Interviewer: The target is a DUF1659 domain-containing protein from Clostridia: MAVEVRPTVTRLRINMDYGTDANGRKLTRSKSFNNVKPDAADQTIFDVAIALADLQEHPVTAIRKVSESDLVEA

The starting nanobody, numbered sequentially along its chain, is: QVQLQESGGGLVQAGGSLRLSCTTSGFTSDYYILSWFRQAPGEEREFVGRILVIYGSTRYADSVKGRFTISRDNAKNTFYLQMNSLKTEDTAVYYCAAFDFRRNRDYWGQGTQVTVSS

This is the structural model for those sequences.
């Protein structure tokens, strides 16, 4: 019995710096881009993230690829 | 190791101009964002402007548009914030910060004081 990983969803998440609140806590906003093909090359995803960061008024402070998969019996 | 150091702060009369510098070291490519923030005493830190270095494209907060400009020196180790038509509301400690796409992390300078007198 073999278990396979079946990719289901890949997202690109970016965080942006909106400054700090009155208590000195960092204000961060996130945007998720859900239409990332599971087989897209990581360099392509990275280049897209830079282009998306350029569209944001506020500076990006984190770039993350988020992947989900099912575990299934082959 | 990436380091950022602001300089050029000081006292300036309202309506005047001042140019801040952010000297950078330790970047091995232009794949980063260089940003300016400011914080007045008792206030929240607010975004001023940023340059996405590889593209050379800039964005500014509405409160400074048309008055502040970000540029880079020819040697590519210093960024400037040119501040024109200064108002007393521009009084703050100004910080430069950078987000390095390759390392996926940010870096901050120590800040420089700008005081605009009426």
């Amino acid at each position: 019995m073999a278990v396979e990983v079946r990719p289901t969803v890949t997202r690109l998440r970016i965080n942006m710096d909106y400054g700090t609140d009155a208590n000195g806590r960092k204000l961060t906003r996130s945007k998720s881009f859900n239409n990332v093909k599971p087989d897209a090359a990581d360099q392509t995803i990275f280049d897209v993230a830079i282009a998306l960061a350029d569209l944001q008024e506020h500076p990006v402070t984190a770039i993350r690829k988020v992947s989900e998969s099912d575990l299934v019996e082959a | 190791q990436v380091q950022l150091q602001e300089s050029g702060g000081g006292l300036v009369q309202a309506g005047g101009s001042l140019r801040l510098s952010c000297t950078t070291s330790g970047f091995t490519s232009d794949y980063y964002i260089l940003s300016w923030f400011r914080q007045a005493p008792g206030e929240e830190r607010e975004f001023v402007g940023r340059i996405l270095v590889i593209y050379g494209s800039t964005r500014y907060a509405d409160s400074v548009k048309g008055r502040f400009t970000i540029s880079r020196d020819n040697a590519k180790n210093t960024f400037y914030l040119q501040m024109n038509s200064l108002k007393t509301e521009d009084t703050a400690v100004y910080y430069c910060a950078a987000f390095d796409f390759r390392r996926n992390r940010d870096y901050w300078g120590q800040g420089t004081q700008v005081t605009v007198s009426s």

Designer: All structures and binding effects discussed here are computed, and none is measured.

Interviewer: What happens with Ile54 to Phe and Ser57 to Asp, in the binder's CDR2?

Designer: Computed binding goes down sharply. Ile54 grazes target Ile50, and Ser57 hydrogen-bonds to target Asp54. The mutant has no reliable pose. A carboxylate beside Asp54 probably brings repulsion, though the larger Phe may also contribute.

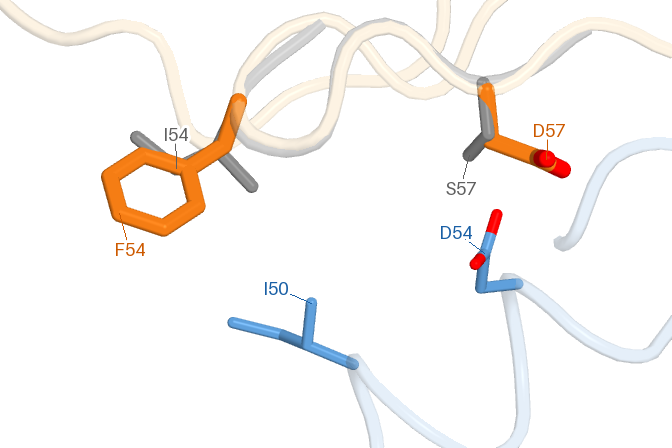
Ile54 to Phe and Ser57 to Asp are overlaid on the earlier pose near target Ile50 and Asp54, with old side chains gray, new ones orange and target residues blue. Throughout, dashed lines are the polar contacts of just the one model drawn; the discussion ignores those that don't recur across predictions.

Interviewer: And Phe99 to Asn with Asp106 to Trp, in CDR3?

Designer: That mutant comes out behind in the prediction. Phe99 lies along target Val60, Thr61, Ala62 and Ile63, while Asp106 forms a salt bridge with target Lys26. With both replaced, the binding mode is uncertain, and either substitution could be responsible.

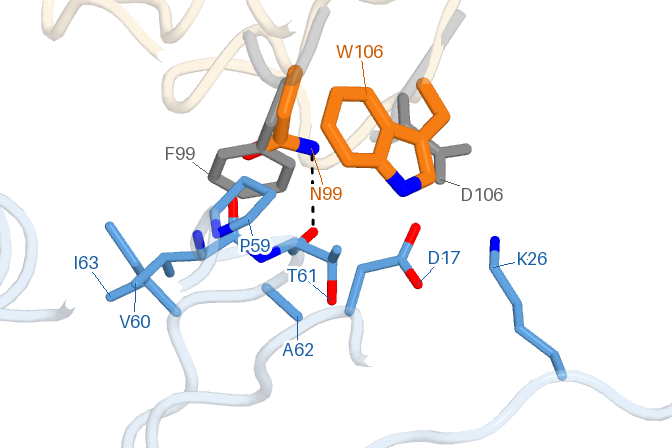
Phe99 to Asn and Asp106 to Trp appear with target Lys26 and Pro59 through Ile63.

Interviewer: What about Arg59 to His in the binder's CDR2?

Designer: It is predicted to be tolerated, with no real gain, so the starting design remains the template. Arg59 only brushes target Asp54 through Glu57, whereas His rests against Glu57. Binder Tyr55 loses contact with target Ala51, apparently at little net cost.

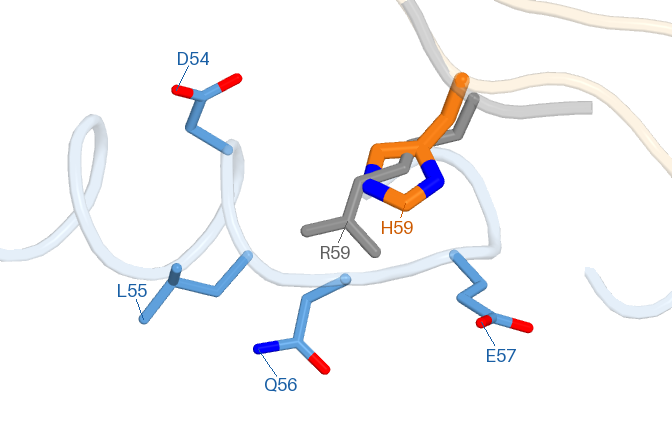
Arg59 to His is shown beside target Asp54 through Glu57.

Interviewer: How does Arg50 to Asn in CDR2 fare with Phe101 to Tyr in CDR3?

Designer: The pair is predicted to be very damaging. Arg50 hydrogen-bonds to the backbone of target Asp54 and Gln56 and pairs with the charge of Asp54. Phe101 sits among target Phe46, Ile50, Ala53 and Ile63. No convincing complex emerges, perhaps because Asn lacks arginine's reach and Tyr brings a hydroxyl to a nonpolar patch.

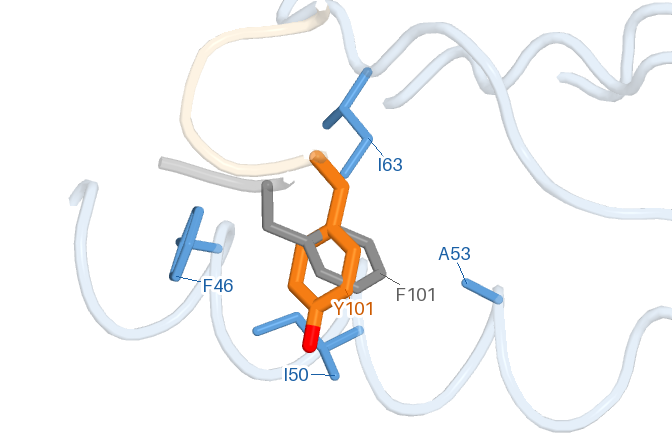
Phe101 to Tyr is overlaid on the earlier pose among target Phe46, Ile50, Ala53 and Ile63.

Interviewer: What does Ser35 to Leu do in CDR1?

Designer: It is predicted to diminish binding greatly. The small serine touches target Pro59, and with Leu the binder cannot be placed reliably. There may be no room for a bulkier side chain.

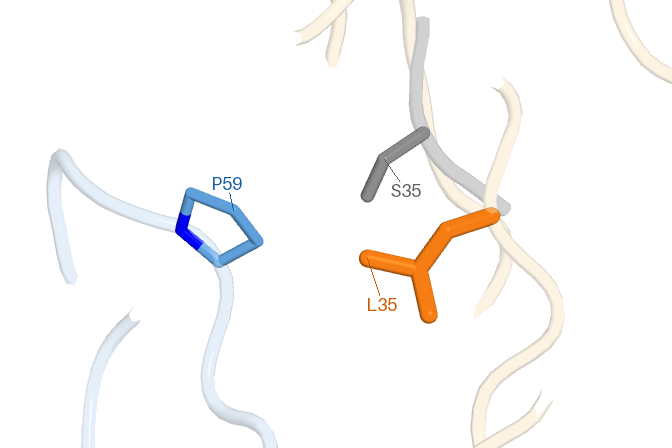
Ser35 to Leu is shown next to target Pro59.

Interviewer: And Leu52 to Asn in CDR2?

Designer: Computed binding goes up substantially, and this mutant becomes the template. Leu contacts target Ile50, Ala53 and Asp54, while Asn keeps only Asp54. A compact polar amide plausibly suits that acidic neighbour better.

Contacts also shift elsewhere. Binder Ile33 reaches target Ala53, binder Phe37 trades target Asp17 for His58, and binder Arg45 hydrogen-bonds to the backbone of that Asp17. Binder Glu44 leaves target Thr20 and Asp21. Some of the benefit may come from this resettling.

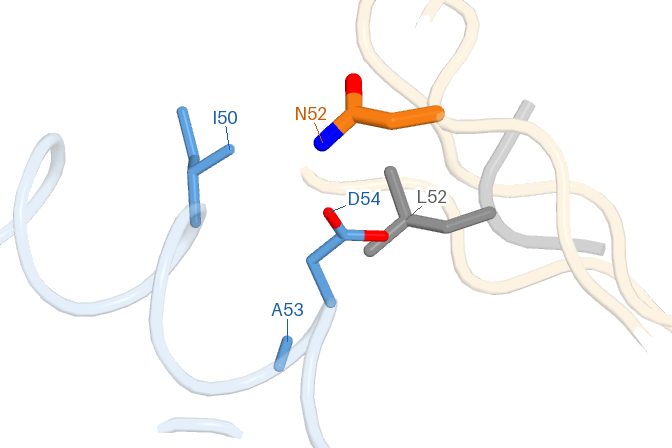
Leu52 to Asn appears with target Ile50, Ala53 and Asp54.

Interviewer: What about the binder's Phe101 to Tyr alone?

Designer: It falls behind the new template in the prediction. Tyr touches the same four target residues, so the cost may lie in burying its hydroxyl. The three contacts just gained by binder Ile33, Phe37 and Arg45 also disappear, while several starting contacts return.

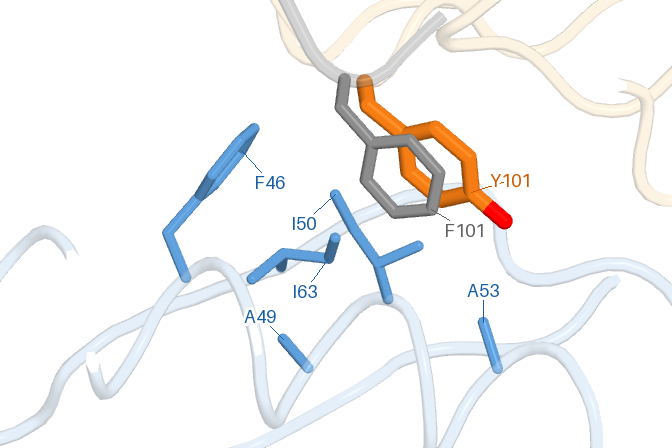
Phe101 to Tyr is shown among target Phe46, Ile50, Ala53 and Ile63.

Interviewer: How about Arg50 to Gly with Ser57 to Asp, both in CDR2?

Designer: Computed binding drops steeply, and no dependable pose remains. Gly has no side chain to bond with the backbone of target Asp54 and Gln56. Ser57 now only skims Asp54, but an Asp there could still repel it. The two effects cannot be separated.

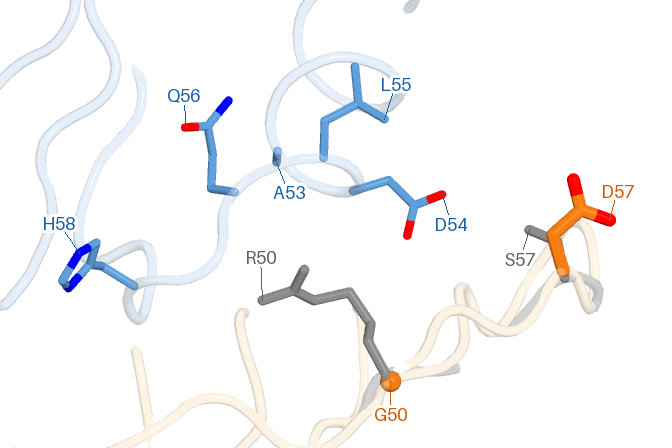
Arg50 to Gly and Ser57 to Asp are overlaid on the earlier pose near target Asp54 and Gln56.

Interviewer: What follows from Asn104 to Tyr in CDR3?

Designer: The substitution is predicted to be highly damaging. Asn104 hydrogen-bonds to the backbone of target Ile63, in a strand. The mutant's placement is unresolved, but a large ring probably cannot reproduce the short amide's geometry.

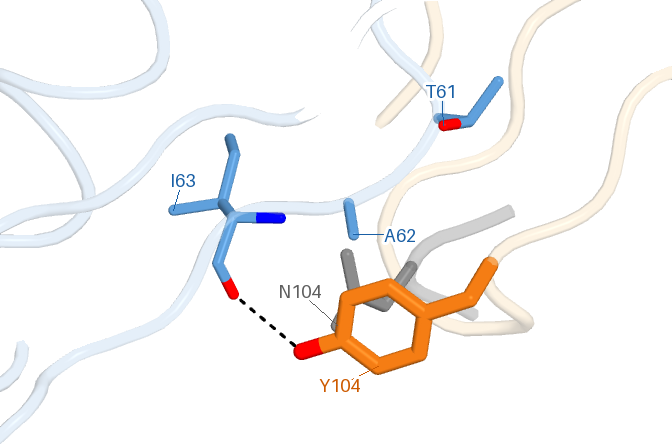
Asn104 to Tyr appears beside target Thr61, Ala62 and Ile63.

Interviewer: And the binder's Arg50 to Asp?

Designer: It comes out far behind in the prediction, without a credible pose. A long, positive hydrogen-bond donor gives way to a short acid, which likely suits neither the target's backbone carbonyls nor its Asp54 side chain.

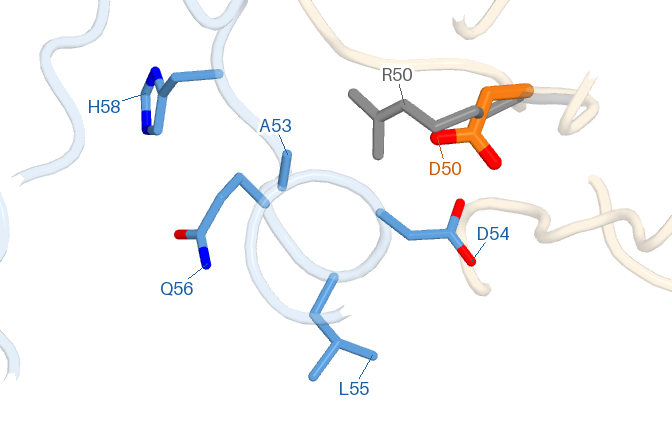
Arg50 to Asp is overlaid on the earlier pose near target Asp54 and Gln56.

Interviewer: What about Asp30 to Asn in CDR1 with Asp106 to Leu in CDR3?

Designer: Together they are predicted to boost binding, and both enter the template. Position 30 has no steady target contact before or after. Asp106 by now touches only target Thr61, and Leu adds Pro59, whose ring suits a nonpolar partner. That makes Leu the likelier contributor, although neither substitution is isolated and each removes a negative charge.

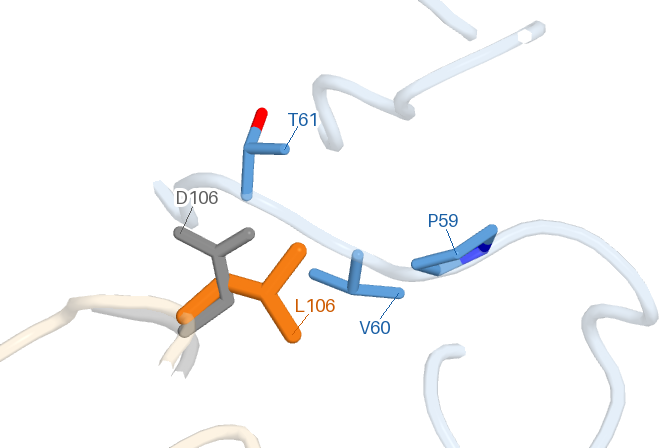
Asp106 to Leu is shown with target Pro59, Val60 and Thr61.

Interviewer: How does the binder's Arg50 to Phe fare?

Designer: Computed binding goes down heavily, and the complex is no longer well defined. Phe offers bulk but cannot hydrogen-bond to target Asp54 and Gln56, suggesting that filling the space is not enough.

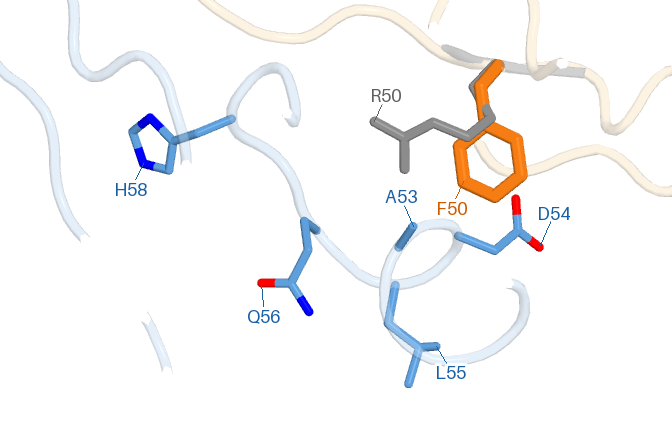
Arg50 to Phe is overlaid on the earlier pose near target Asp54 and Gln56.

Interviewer: And Ile33 to Ala in CDR1 with Asn52 to Arg in CDR2?

Designer: This mutant is predicted to diminish binding severely. Ala loses the contact Ile33 makes with target Ala53, while Arg still touches target Asp54. Binder Ile54 leaves target Ile50 and binder Phe101 leaves Ala53, though binder Asn104 gains target Ala62. Packing on the helix seems to loosen, whether through the smaller Ala or the larger Arg.

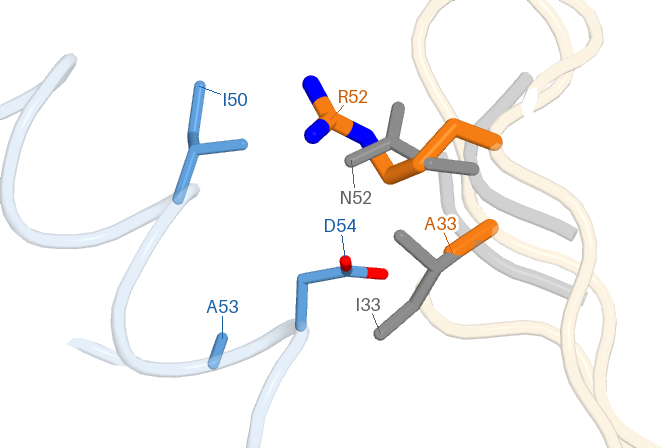
Ile33 to Ala and Asn52 to Arg appear with target Ile50, Ala53 and Asp54.

Interviewer: What does the binder's Phe99 to Asn do alone?

Designer: It lands far behind in the prediction. Phe covers target Val60 through Ile63, whereas Asn hardly reaches Val60. Binder Asn104 gains target Ala62, but binder Phe37 and Asn52 lose target His58 and Asp54, respectively. The broad ring appears to steady the wider interface.

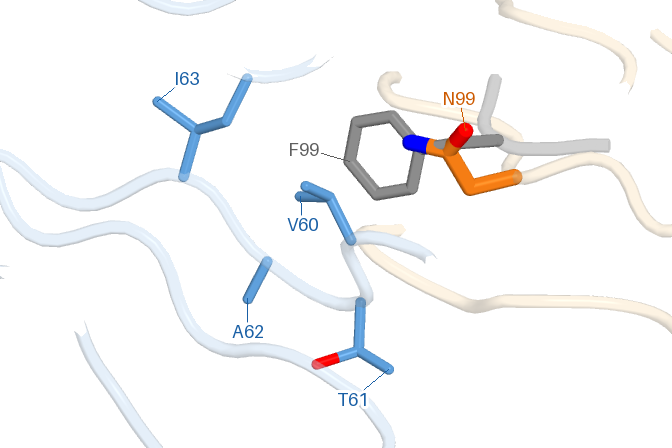
Phe99 to Asn is shown along target Val60 through Ile63.

Interviewer: How about Tyr55 to Met in CDR2 with Leu106 to Asn in CDR3?

Designer: Computed binding is essentially unchanged, and the template stays. Met keeps the contact with target Ile50. Asn106 retains target Thr61 but loses Pro59, while binder Asn52 gains a hydrogen bond to target Asp54. These changes may offset each other, or being uncharged may matter more at 106 than being nonpolar.

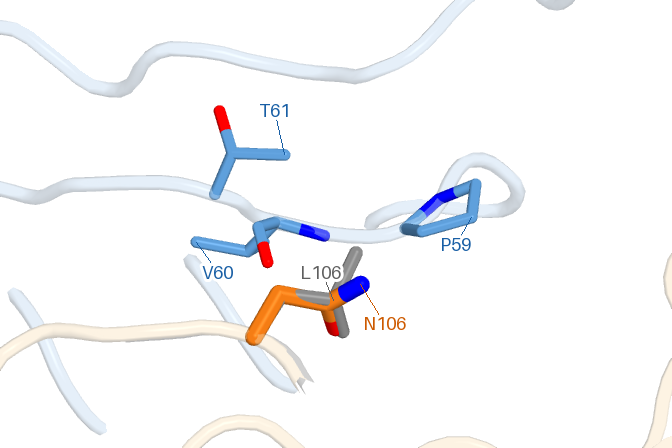
Leu106 to Asn appears with target Pro59, Val60 and Thr61.

Interviewer: And the binder's Arg50 to Thr?

Designer: It is predicted to be strongly damaging, leaving no trustworthy pose. Thr can hydrogen-bond, but it is uncharged and probably too short to span the backbone of target Asp54 and Gln56.

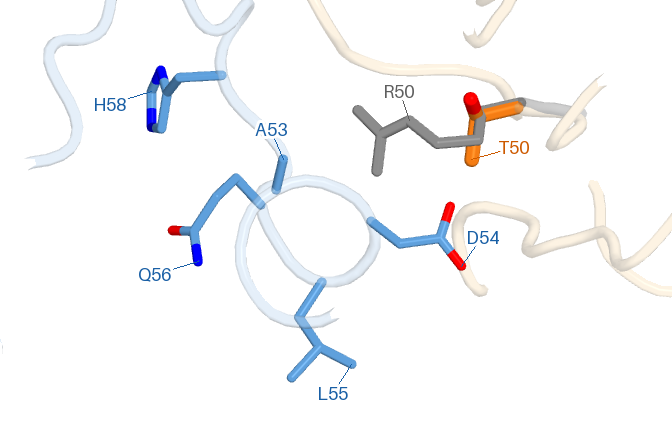
Arg50 to Thr is overlaid on the earlier pose near target Asp54 and Gln56.

Interviewer: What happens with Phe99 to Asp and Phe101 to Tyr in CDR3?

Designer: Computed binding falls a long way, and the binder's position becomes uncertain. An acid replaces the ring lying on target Val60 through Ile63, and a hydroxyl joins the ring facing target Phe46 and Ile50. Both plausibly hurt, in line with the single polar substitutions at these positions.

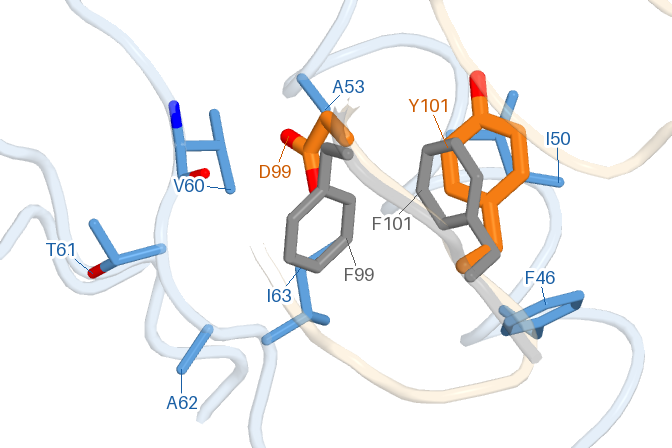
Phe99 to Asp and Phe101 to Tyr are overlaid on the earlier pose near target Phe46, Ile50 and Val60 through Ile63.

Interviewer: Which design is best overall?

Designer: The one carrying Asp30 to Asn, Leu52 to Asn and Asp106 to Leu. It comes out far ahead of the start in the prediction, with moderate confidence in its modelled interface: QVQLQESGGGLVQAGGSLRLSCTTSGFTSNYYILSWFRQAPGEEREFVGRINVIYGSTRYADSVKGRFTISRDNAKNTFYLQMNSLKTEDTAVYYCAAFDFRRNRLYWGQGTQVTVSS

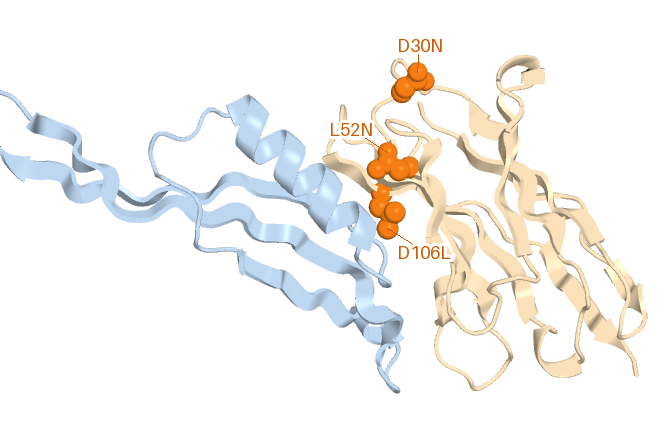
The final complex shows the target in pale blue, the binder in pale orange and the substituted side chains as orange spheres.

Interviewer: What does this target want from a binder?

Designer: The predictions favor Arg at binder position 50, bonding to the backbone of target Asp54 and Gln56, and Asn at 104, bonding to that of target Ile63. They favor Phe at 99 along target Val60 through Ile63, and Phe at 101 on the nonpolar patch between helix and strand. Position 52 does best with a compact polar Asn, and 106 may prefer an uncharged side chain. Binder positions 55 and 59 seem more forgiving.

They argue against replacing Arg50, adding bulk at 35 or 104, and making either Phe more polar. An acid at binder position 57, facing target Asp54, also looks unfavorable, though that evidence comes only from paired substitutions.